# Fitting a Minibinder to a DUF2288 Protein

The surface covered by the binder combined two helical segments, the side chains of nearby strands, an acidic loop and a proline-rich tail. It belonged to a DUF2288 domain-containing protein from Hahellaceae, and a helical minibinder of 90 residues lay across it, making contact through its first and third helices. All structures and effects on binding described here were computed, and none was tested by experiment.

Target sequence: MTSDTQAHLAKLLEQTALIHWDELQVHFARGALIRVADNVDLVETALSIVKNDTAAVKGLQALKQLDAPNDDDARAWADQNPEFWALVIAPWVLIQGPIPPKE

Starting binder sequence: QRLEARLKFLYNQVDQLERRFERFSPSEESPVSESILKSLRDLIEKIYKYLSEFESNGGSPDDGVERDIDKFEDEFRELQREFLEYLASQ

Each mutant was made from, and compared with, the best design so far, called the reference. All substitutions were in the binder, and residues belong to the binder unless identified as the target's.

## The third helix

Glu73→Leu replaced an acidic residue of helix 3 that only grazed target Lys102. The predicted result was a large setback, and the starting design remained the reference. The mutant could not be placed reliably on the target. Glutamate may have offered a useful attraction to the lysine, but so slight a contact hardly explained so large a loss.

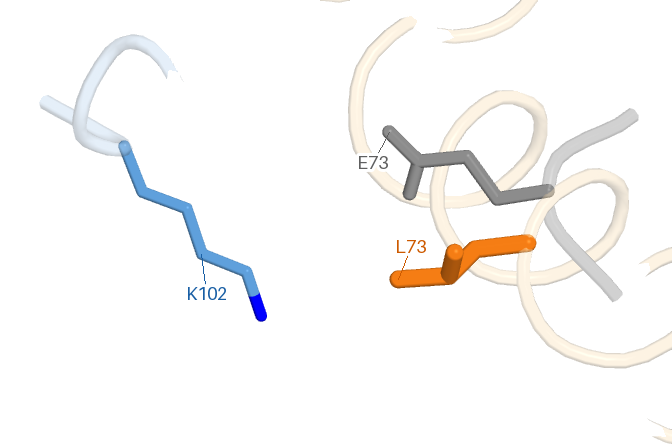
Glu73→Leu is shown near target Lys102, with the old side chain in gray, the new one in orange and the target in blue. Throughout, dashed lines are the polar contacts of just the one model drawn; only those that persist from model to model count as bonds in the text.

Phe83→Met exchanged an aromatic ring resting on target Leu13 for a flexible chain. Its modeled effect was to weaken binding, and it was not kept. Methionine still lay against target Leu13, which suggested that the broad, rigid ring fitted this hydrophobic spot better.

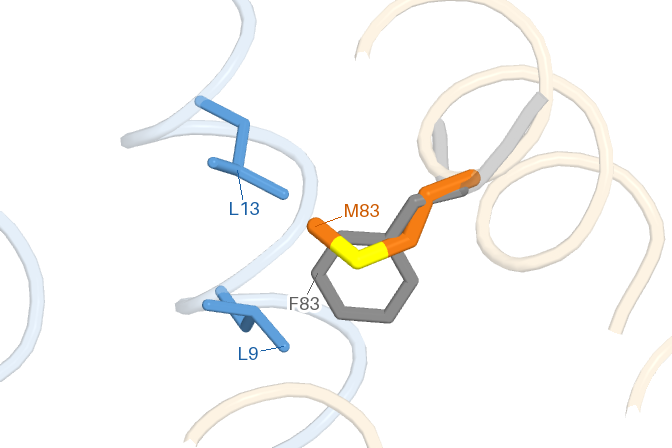
Phe83→Met is shown with target Leu9 and Leu13.

Phe83→Ile put a branched aliphatic side chain in place of the same ring on target Leu13. With it introduced, predicted affinity fell sharply, and phenylalanine stayed. No dependable binding arrangement emerged. Since both replacements were hydrophobic, shape probably mattered here as well as nonpolar character.

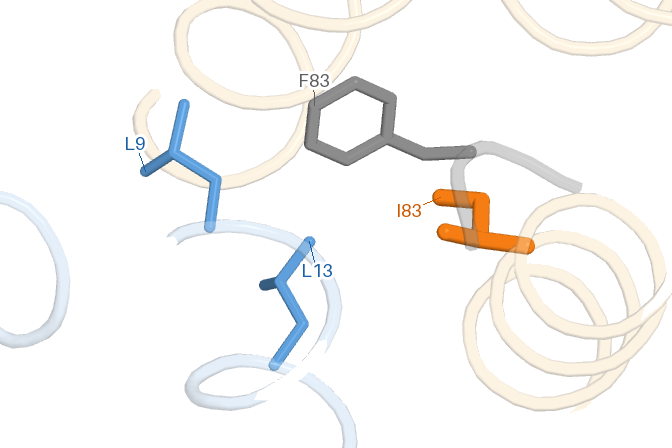
Phe83→Ile is shown with target Leu9 and Leu13.

## The first helix and its neighbors

Gln16→Asn shortened a side chain in the middle of helix 1 that hydrogen-bonded to the backbone of target Asp38 and Val40 and leaned on target Asp41. The mutant was predicted to engage the target more tightly than the reference did, and it became the new reference. Asparagine kept those contacts and also packed against target Val40, so the shorter amide may have let the loop sit closer. Elsewhere, the backbone of Leu87 gained a hydrogen bond to target Gln6, while Gln13 lost its bonds to target Trp85 and Gln96.

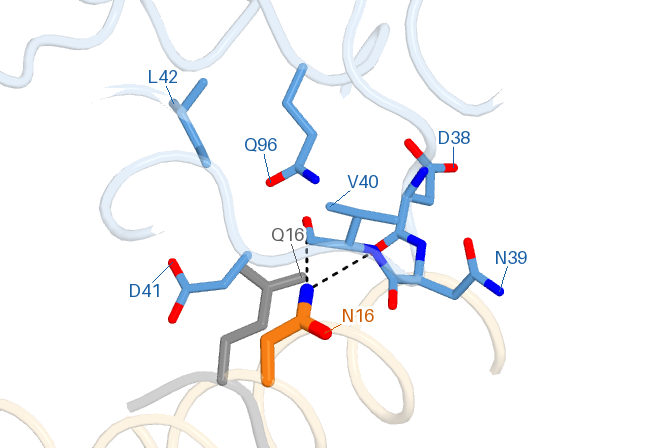
Gln16→Asn is shown with target residues Asp38 through Leu42 and Gln96.

Arg6→Glu and Leu87→Ala were made together. Arg6, in helix 1, had lain against target Pro100 and Lys102, and Leu87, in helix 3, against target Gln6 and Leu9. The pair amounted to a severe predicted setback and was discarded. The complex had no well-defined geometry. Either reversing the charge or trimming the leucine could have been responsible.

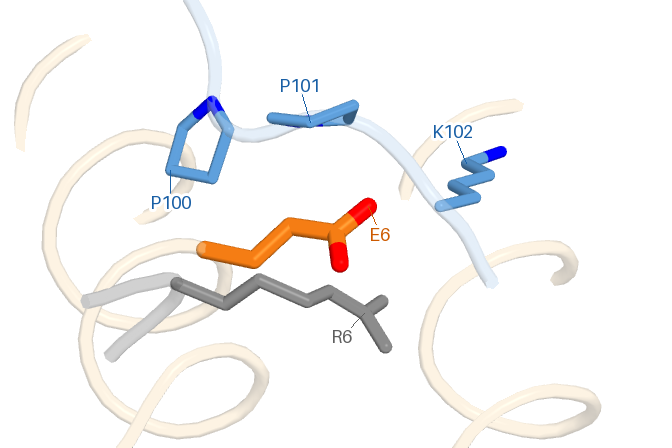
Arg6→Glu is shown with target Pro100, Pro101 and Lys102.

Phe24→Tyr added a hydroxyl to the ring at the end of helix 1, which touched target Met1, Thr5, Leu9 and Leu47. The substitution strengthened computed binding and was carried forward. Tyrosine stayed against target Met1 and Leu9 and now touched and hydrogen-bonded to target Glu44. It plausibly suited a hydrophobic patch with an acidic rim. Gln13 also recovered its hydrogen bonds, although Asn16 lost the one to target Asp38.

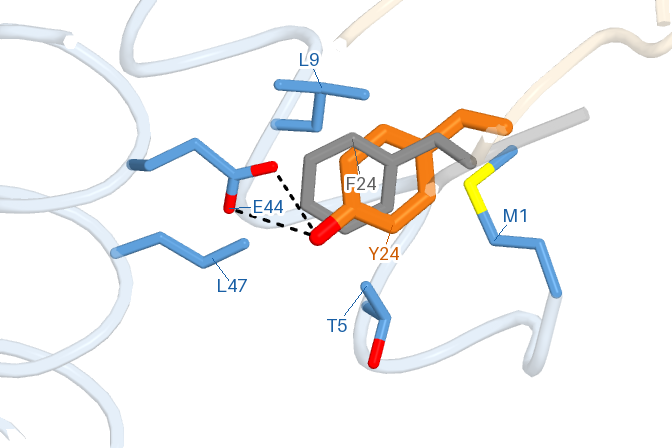
Phe24→Tyr is shown with target Met1, Thr5, Leu9, Glu44 and Leu47.

Asn16→Arg and Tyr24→Leu replaced both the amide bonded to the backbone of target Val40 and the phenol bonded to target Glu44. With the two introduced, expected affinity dropped steeply, and neither was retained. The binder's position became uncertain. Arginine may have crowded the loop, and leucine lacked both ring and hydroxyl, but their effects could not be separated.

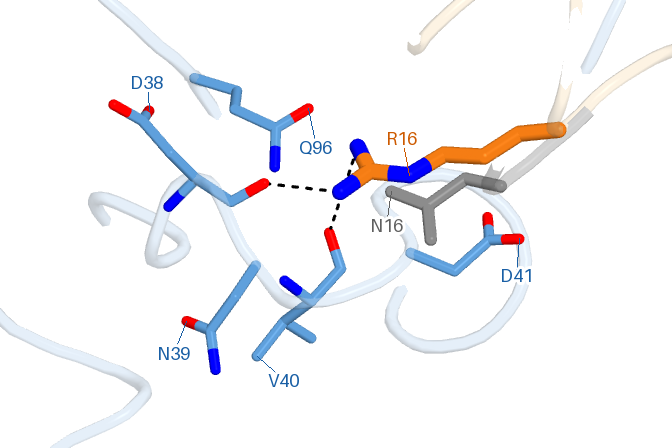
Asn16→Arg is shown with target residues Asp38 through Asp41 and Gln96.

Arg6→Asp was paired with Gln13→Leu. Arg6 had touched target Pro100 and the similarly charged Lys102, while Gln13 had hydrogen-bonded to target Trp85 and Gln96. The binder bearing both was modeled as engaging the target far less tightly, and the reference stood. No trustworthy complex was obtained. Any relief of charge repulsion was apparently outweighed, perhaps by the loss of arginine's reach or glutamine's polar tip.

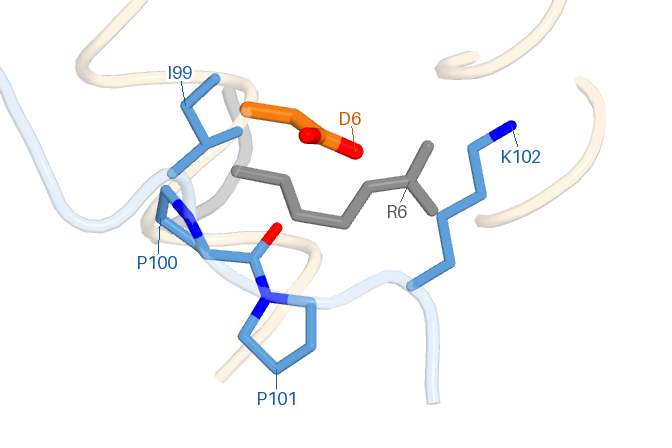
Arg6→Asp is shown with target residues Ile99 through Lys102, with the mutant superimposed on the earlier design's pose.

Gln13→Met, made alone, removed the amide that bonded to target Trp85 and Gln96. The computed outcome was a setback, so glutamine was kept. Methionine only brushed target Asp38, Trp85 and Gln96, although Tyr24 gained contact with target Leu47. The site probably preferred a polar partner, yet the hydrogen bonds could not be the whole explanation, since the Asn16 mutant had improved without them.

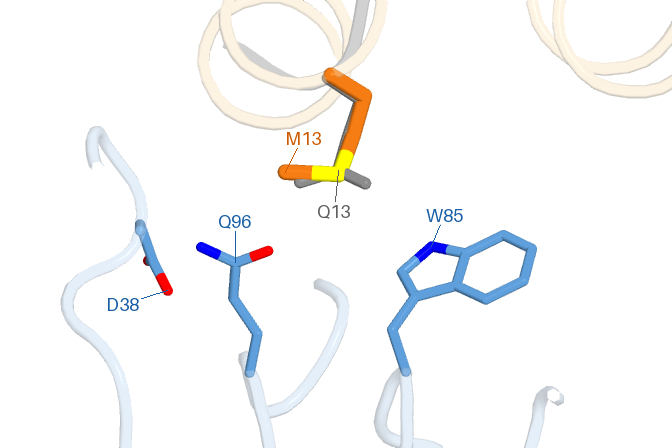
Gln13→Met is shown with target Asp38, Trp85 and Gln96.

## Around the target's helices

Phe76→His and Leu84→Lys both lay in helix 3. Phe76 had skimmed target Trp85, and Leu84 had rested on target Ala10, Leu13 and Glu14. Together they strengthened predicted binding, and both entered the reference. His76 remained in marginal contact with target Trp85, and Lys84 packed only against target Leu13. Lysine might have complemented the acidic target Glu14, but no salt bridge appeared. The contacts did not explain the gain, and neither substitution could be credited alone.

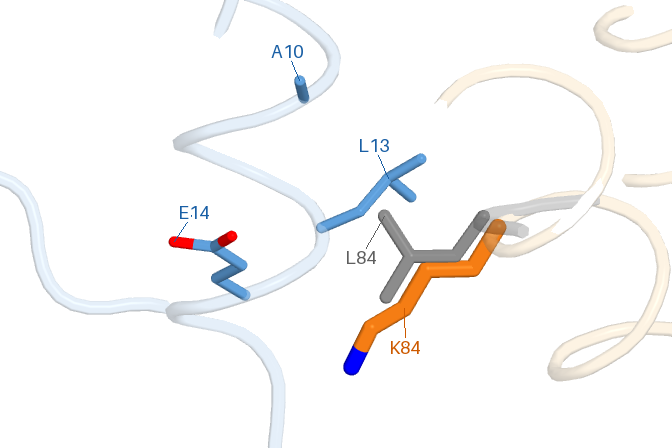
Leu84→Lys is shown with target Ala10, Leu13 and Glu14.

Arg20→Gln neutralized a helix 1 residue that formed a salt bridge with target Asp41 and touched target Val43. With glutamine in place, modeled affinity fell greatly, and arginine was retained. Gln20 still touched both partners, but a hydrogen bond replaced the salt bridge. Among other shifts, Asn12 lost contact with target Asp38 and Asn39. A positive charge therefore seemed important for holding this acidic stretch.

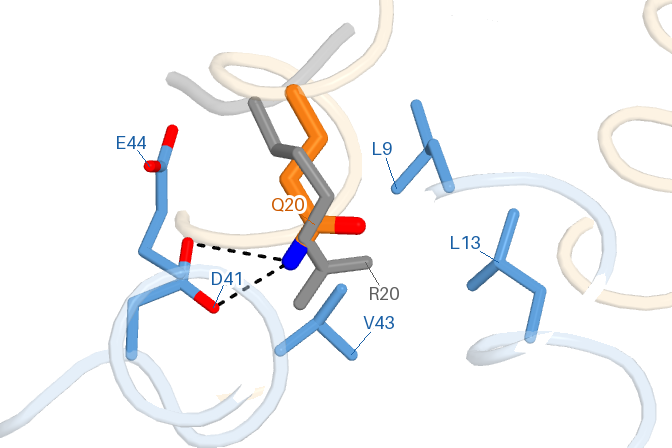
Arg20→Gln is shown with target Leu9, Leu13, Asp41, Val43 and Glu44.

## The ends of the first helix and the surrounding surface

Arg2→Leu altered the start of helix 1, where arginine hydrogen-bonded to the backbone of target Lys102 and touched target Glu103. The mutant was expected to bind about as tightly as the reference and was not adopted. Leucine lay against target Pro101 and Glu103, and Leu3 and Arg6 made new contacts with the tail. These may have offset the losses, which included the bond from Gln13 to target Trp85 and the packing of Phe83 on target Leu13.

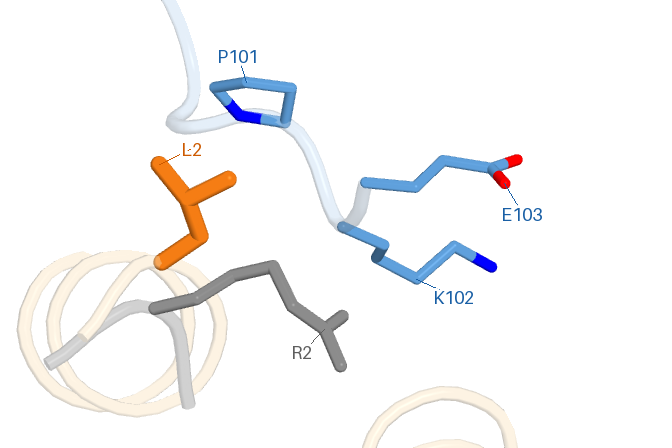
Arg2→Leu is shown with target Pro101, Lys102 and Glu103.

Lys38→Arg changed a helix 2 residue with no lasting target contact. It proved a neutral change in the prediction and was set aside. Arginine likewise found no partner, which probably explained the result, although Lys84 lost contact with target Leu13.

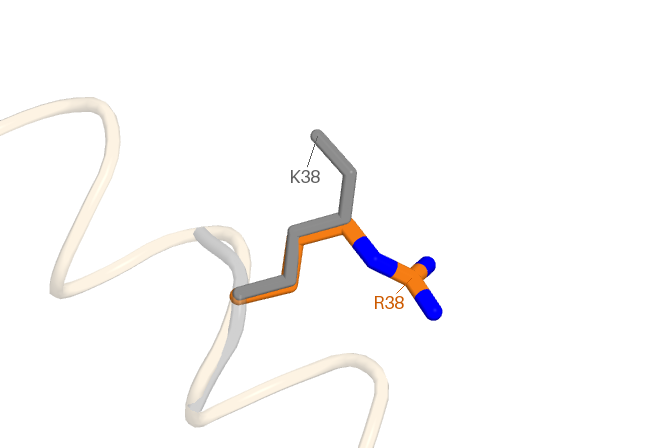
Lys38→Arg is shown, with no target residue close enough to draw.

Arg23→Lys exchanged the basic group that paired with target Glu44 near the end of helix 1. It left computed binding essentially as it was, and the reference was unchanged. Lysine preserved the salt bridge, suggesting that either positive side chain could serve.

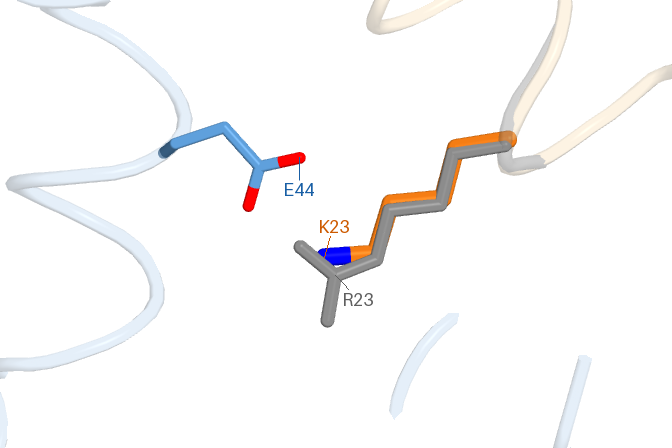
Arg23→Lys is shown with target Glu44.

Val32→Glu placed a charge at a helix 2 position that did not consistently touch the target. Predicted affinity held steady, and valine stayed. Glutamate made no stable contact either, and the loss of the bond from Arg2 to target Lys102 seemed to cost little.

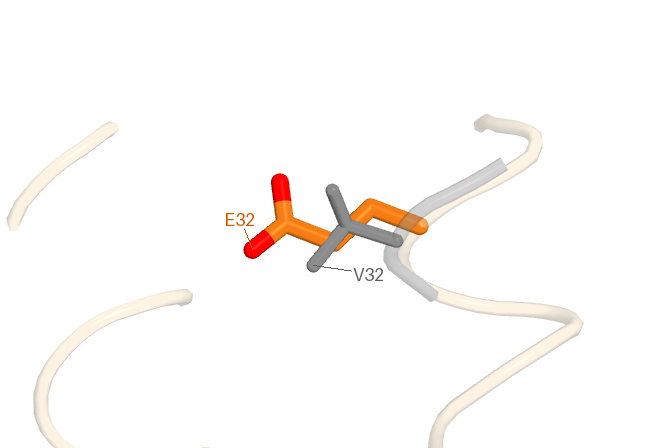
Val32→Glu is shown, with no target residue nearby.

Ala5→Leu enlarged a side chain resting on target Pro100, while Tyr24→Ile removed the ring touching target Met1, Thr5, Leu9 and Glu44. This binder was predicted to hold the target much less tightly than the reference did and was dropped. Leu5 still met target Pro100, but Ile24 merely grazed target Gln6 and Leu9, with no bond to target Glu44. In helix 3, Gln80 lost contact with target Trp85, and Leu87 lost its bond to target Gln6. The contacts pointed toward position 24, although a contribution from Leu5 could not be excluded.

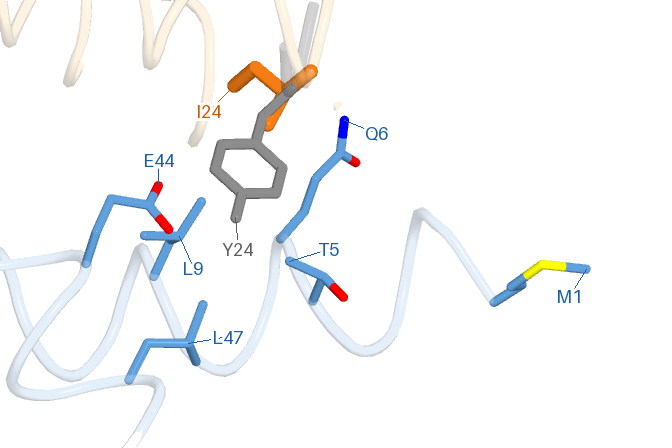
Tyr24→Ile is shown with target Met1, Thr5, Gln6, Leu9, Glu44 and Leu47.

Asp74→Lys reversed a charge in helix 3 that had no regular partner on the target. The modeled result was neutral, and the substitution was not kept. Lysine also stayed clear of the target. New contacts with the tail and target Gln96 may have balanced those lost by Arg2, Gln13 and Phe83.

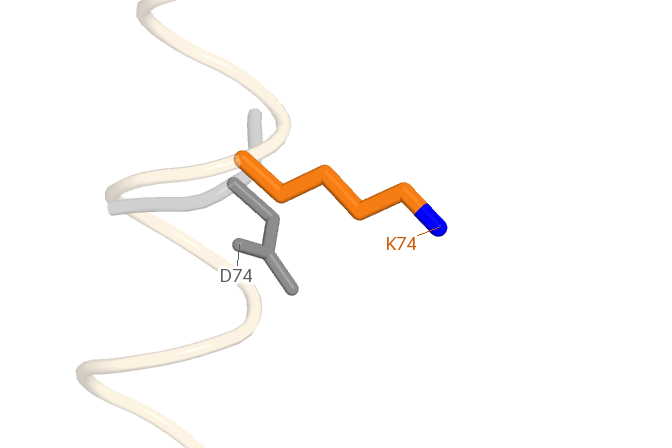
Asp74→Lys is shown, with no target residue within drawing range.

Ser25→Asn changed a loop residue just beyond helix 1 that lacked persistent target contact. It left expected binding about the same, and serine remained. Asparagine also went unpartnered, which likely accounted for the result. Tyr24 gained contact with target Leu47, while Arg2 lost its bond to the tail.

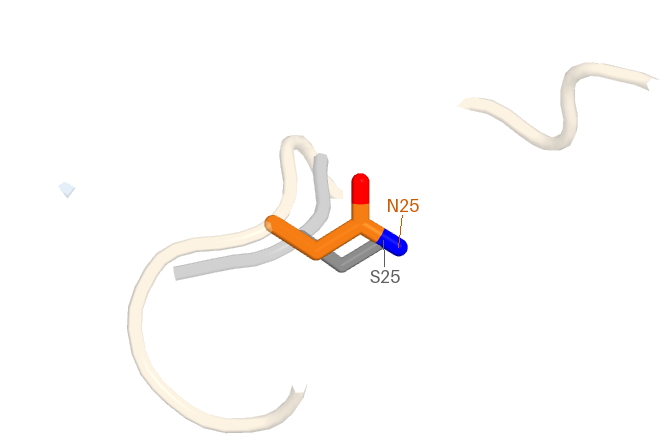
Ser25→Asn is shown, with no target residue nearby.

Gln1→Ser and Leu3→Thr replaced two residues at the binder's amino terminus, neither in sustained contact with the target. With both introduced, computed affinity hardly moved, and the reference was kept. The new side chains presumably mattered little because they too formed no steady contacts, although small shifts occurred at Arg2, Arg6 and Tyr24.

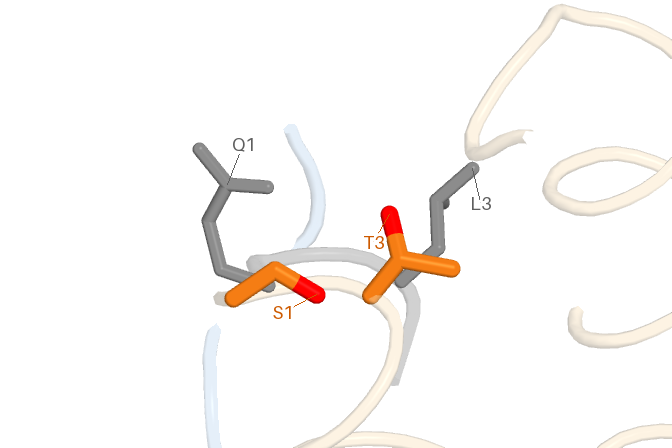
Gln1→Ser and Leu3→Thr are shown, with no target residue close enough to draw.

## The whole interface

The best design carried Gln16→Asn, Phe24→Tyr, Phe76→His and Leu84→Lys. It was predicted to bind far better than the starting design, and its interface was modeled with confidence.

Final binder sequence: QRLEARLKFLYNQVDNLERRFERYSPSEESPVSESILKSLRDLIEKIYKYLSEFESNGGSPDDGVERDIDKFEDEHRELQREFKEYLASQ

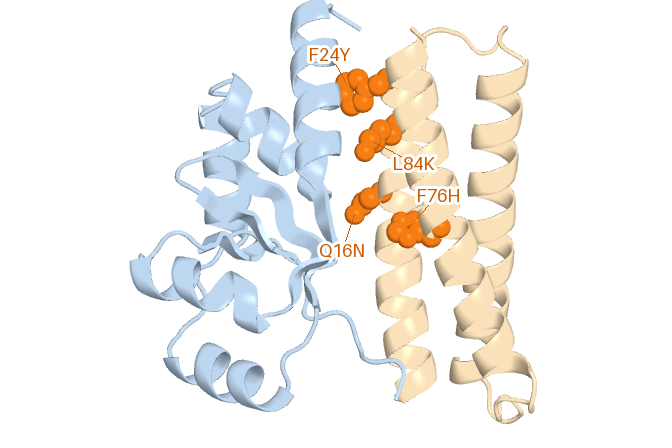
The final complex is shown with the target in pale blue, the binder in pale orange and the side chains that differ from the start as orange spheres.

The predictions favored a first helix whose chemistry changed along its length to match the target. Ala5 and Arg6 lay on the proline-rich tail, and Phe9, never varied, spanned that tail and target Asp38 and Trp85. The middle called for amides, with glutamine at 13 facing target Trp85 and Gln96 and the shorter asparagine at 16 meeting the loop backbone. Farther along, target Asp41 was best served by arginine at 20, and target Glu44 accepted arginine or lysine at 23. Tyrosine at 24 supplied both a ring for the hydrophobic patch and a hydroxyl for its acidic edge.

On helix 3, the models favored Phe83 against target Leu13, glutamate at 73, and His76 with Lys84 as a pair, while Leu87 covered target Gln6 and Leu9. They argued against neutralizing Arg20, replacing the ring at 83, or putting nonpolar residues at 13 or 73. Acidic residues at 6, aliphatic residues at 24, Leu5, Arg16 and Ala87 also warranted caution, although each appeared only in double mutants. Substitutions at positions with no steady target contact offered no predicted gain.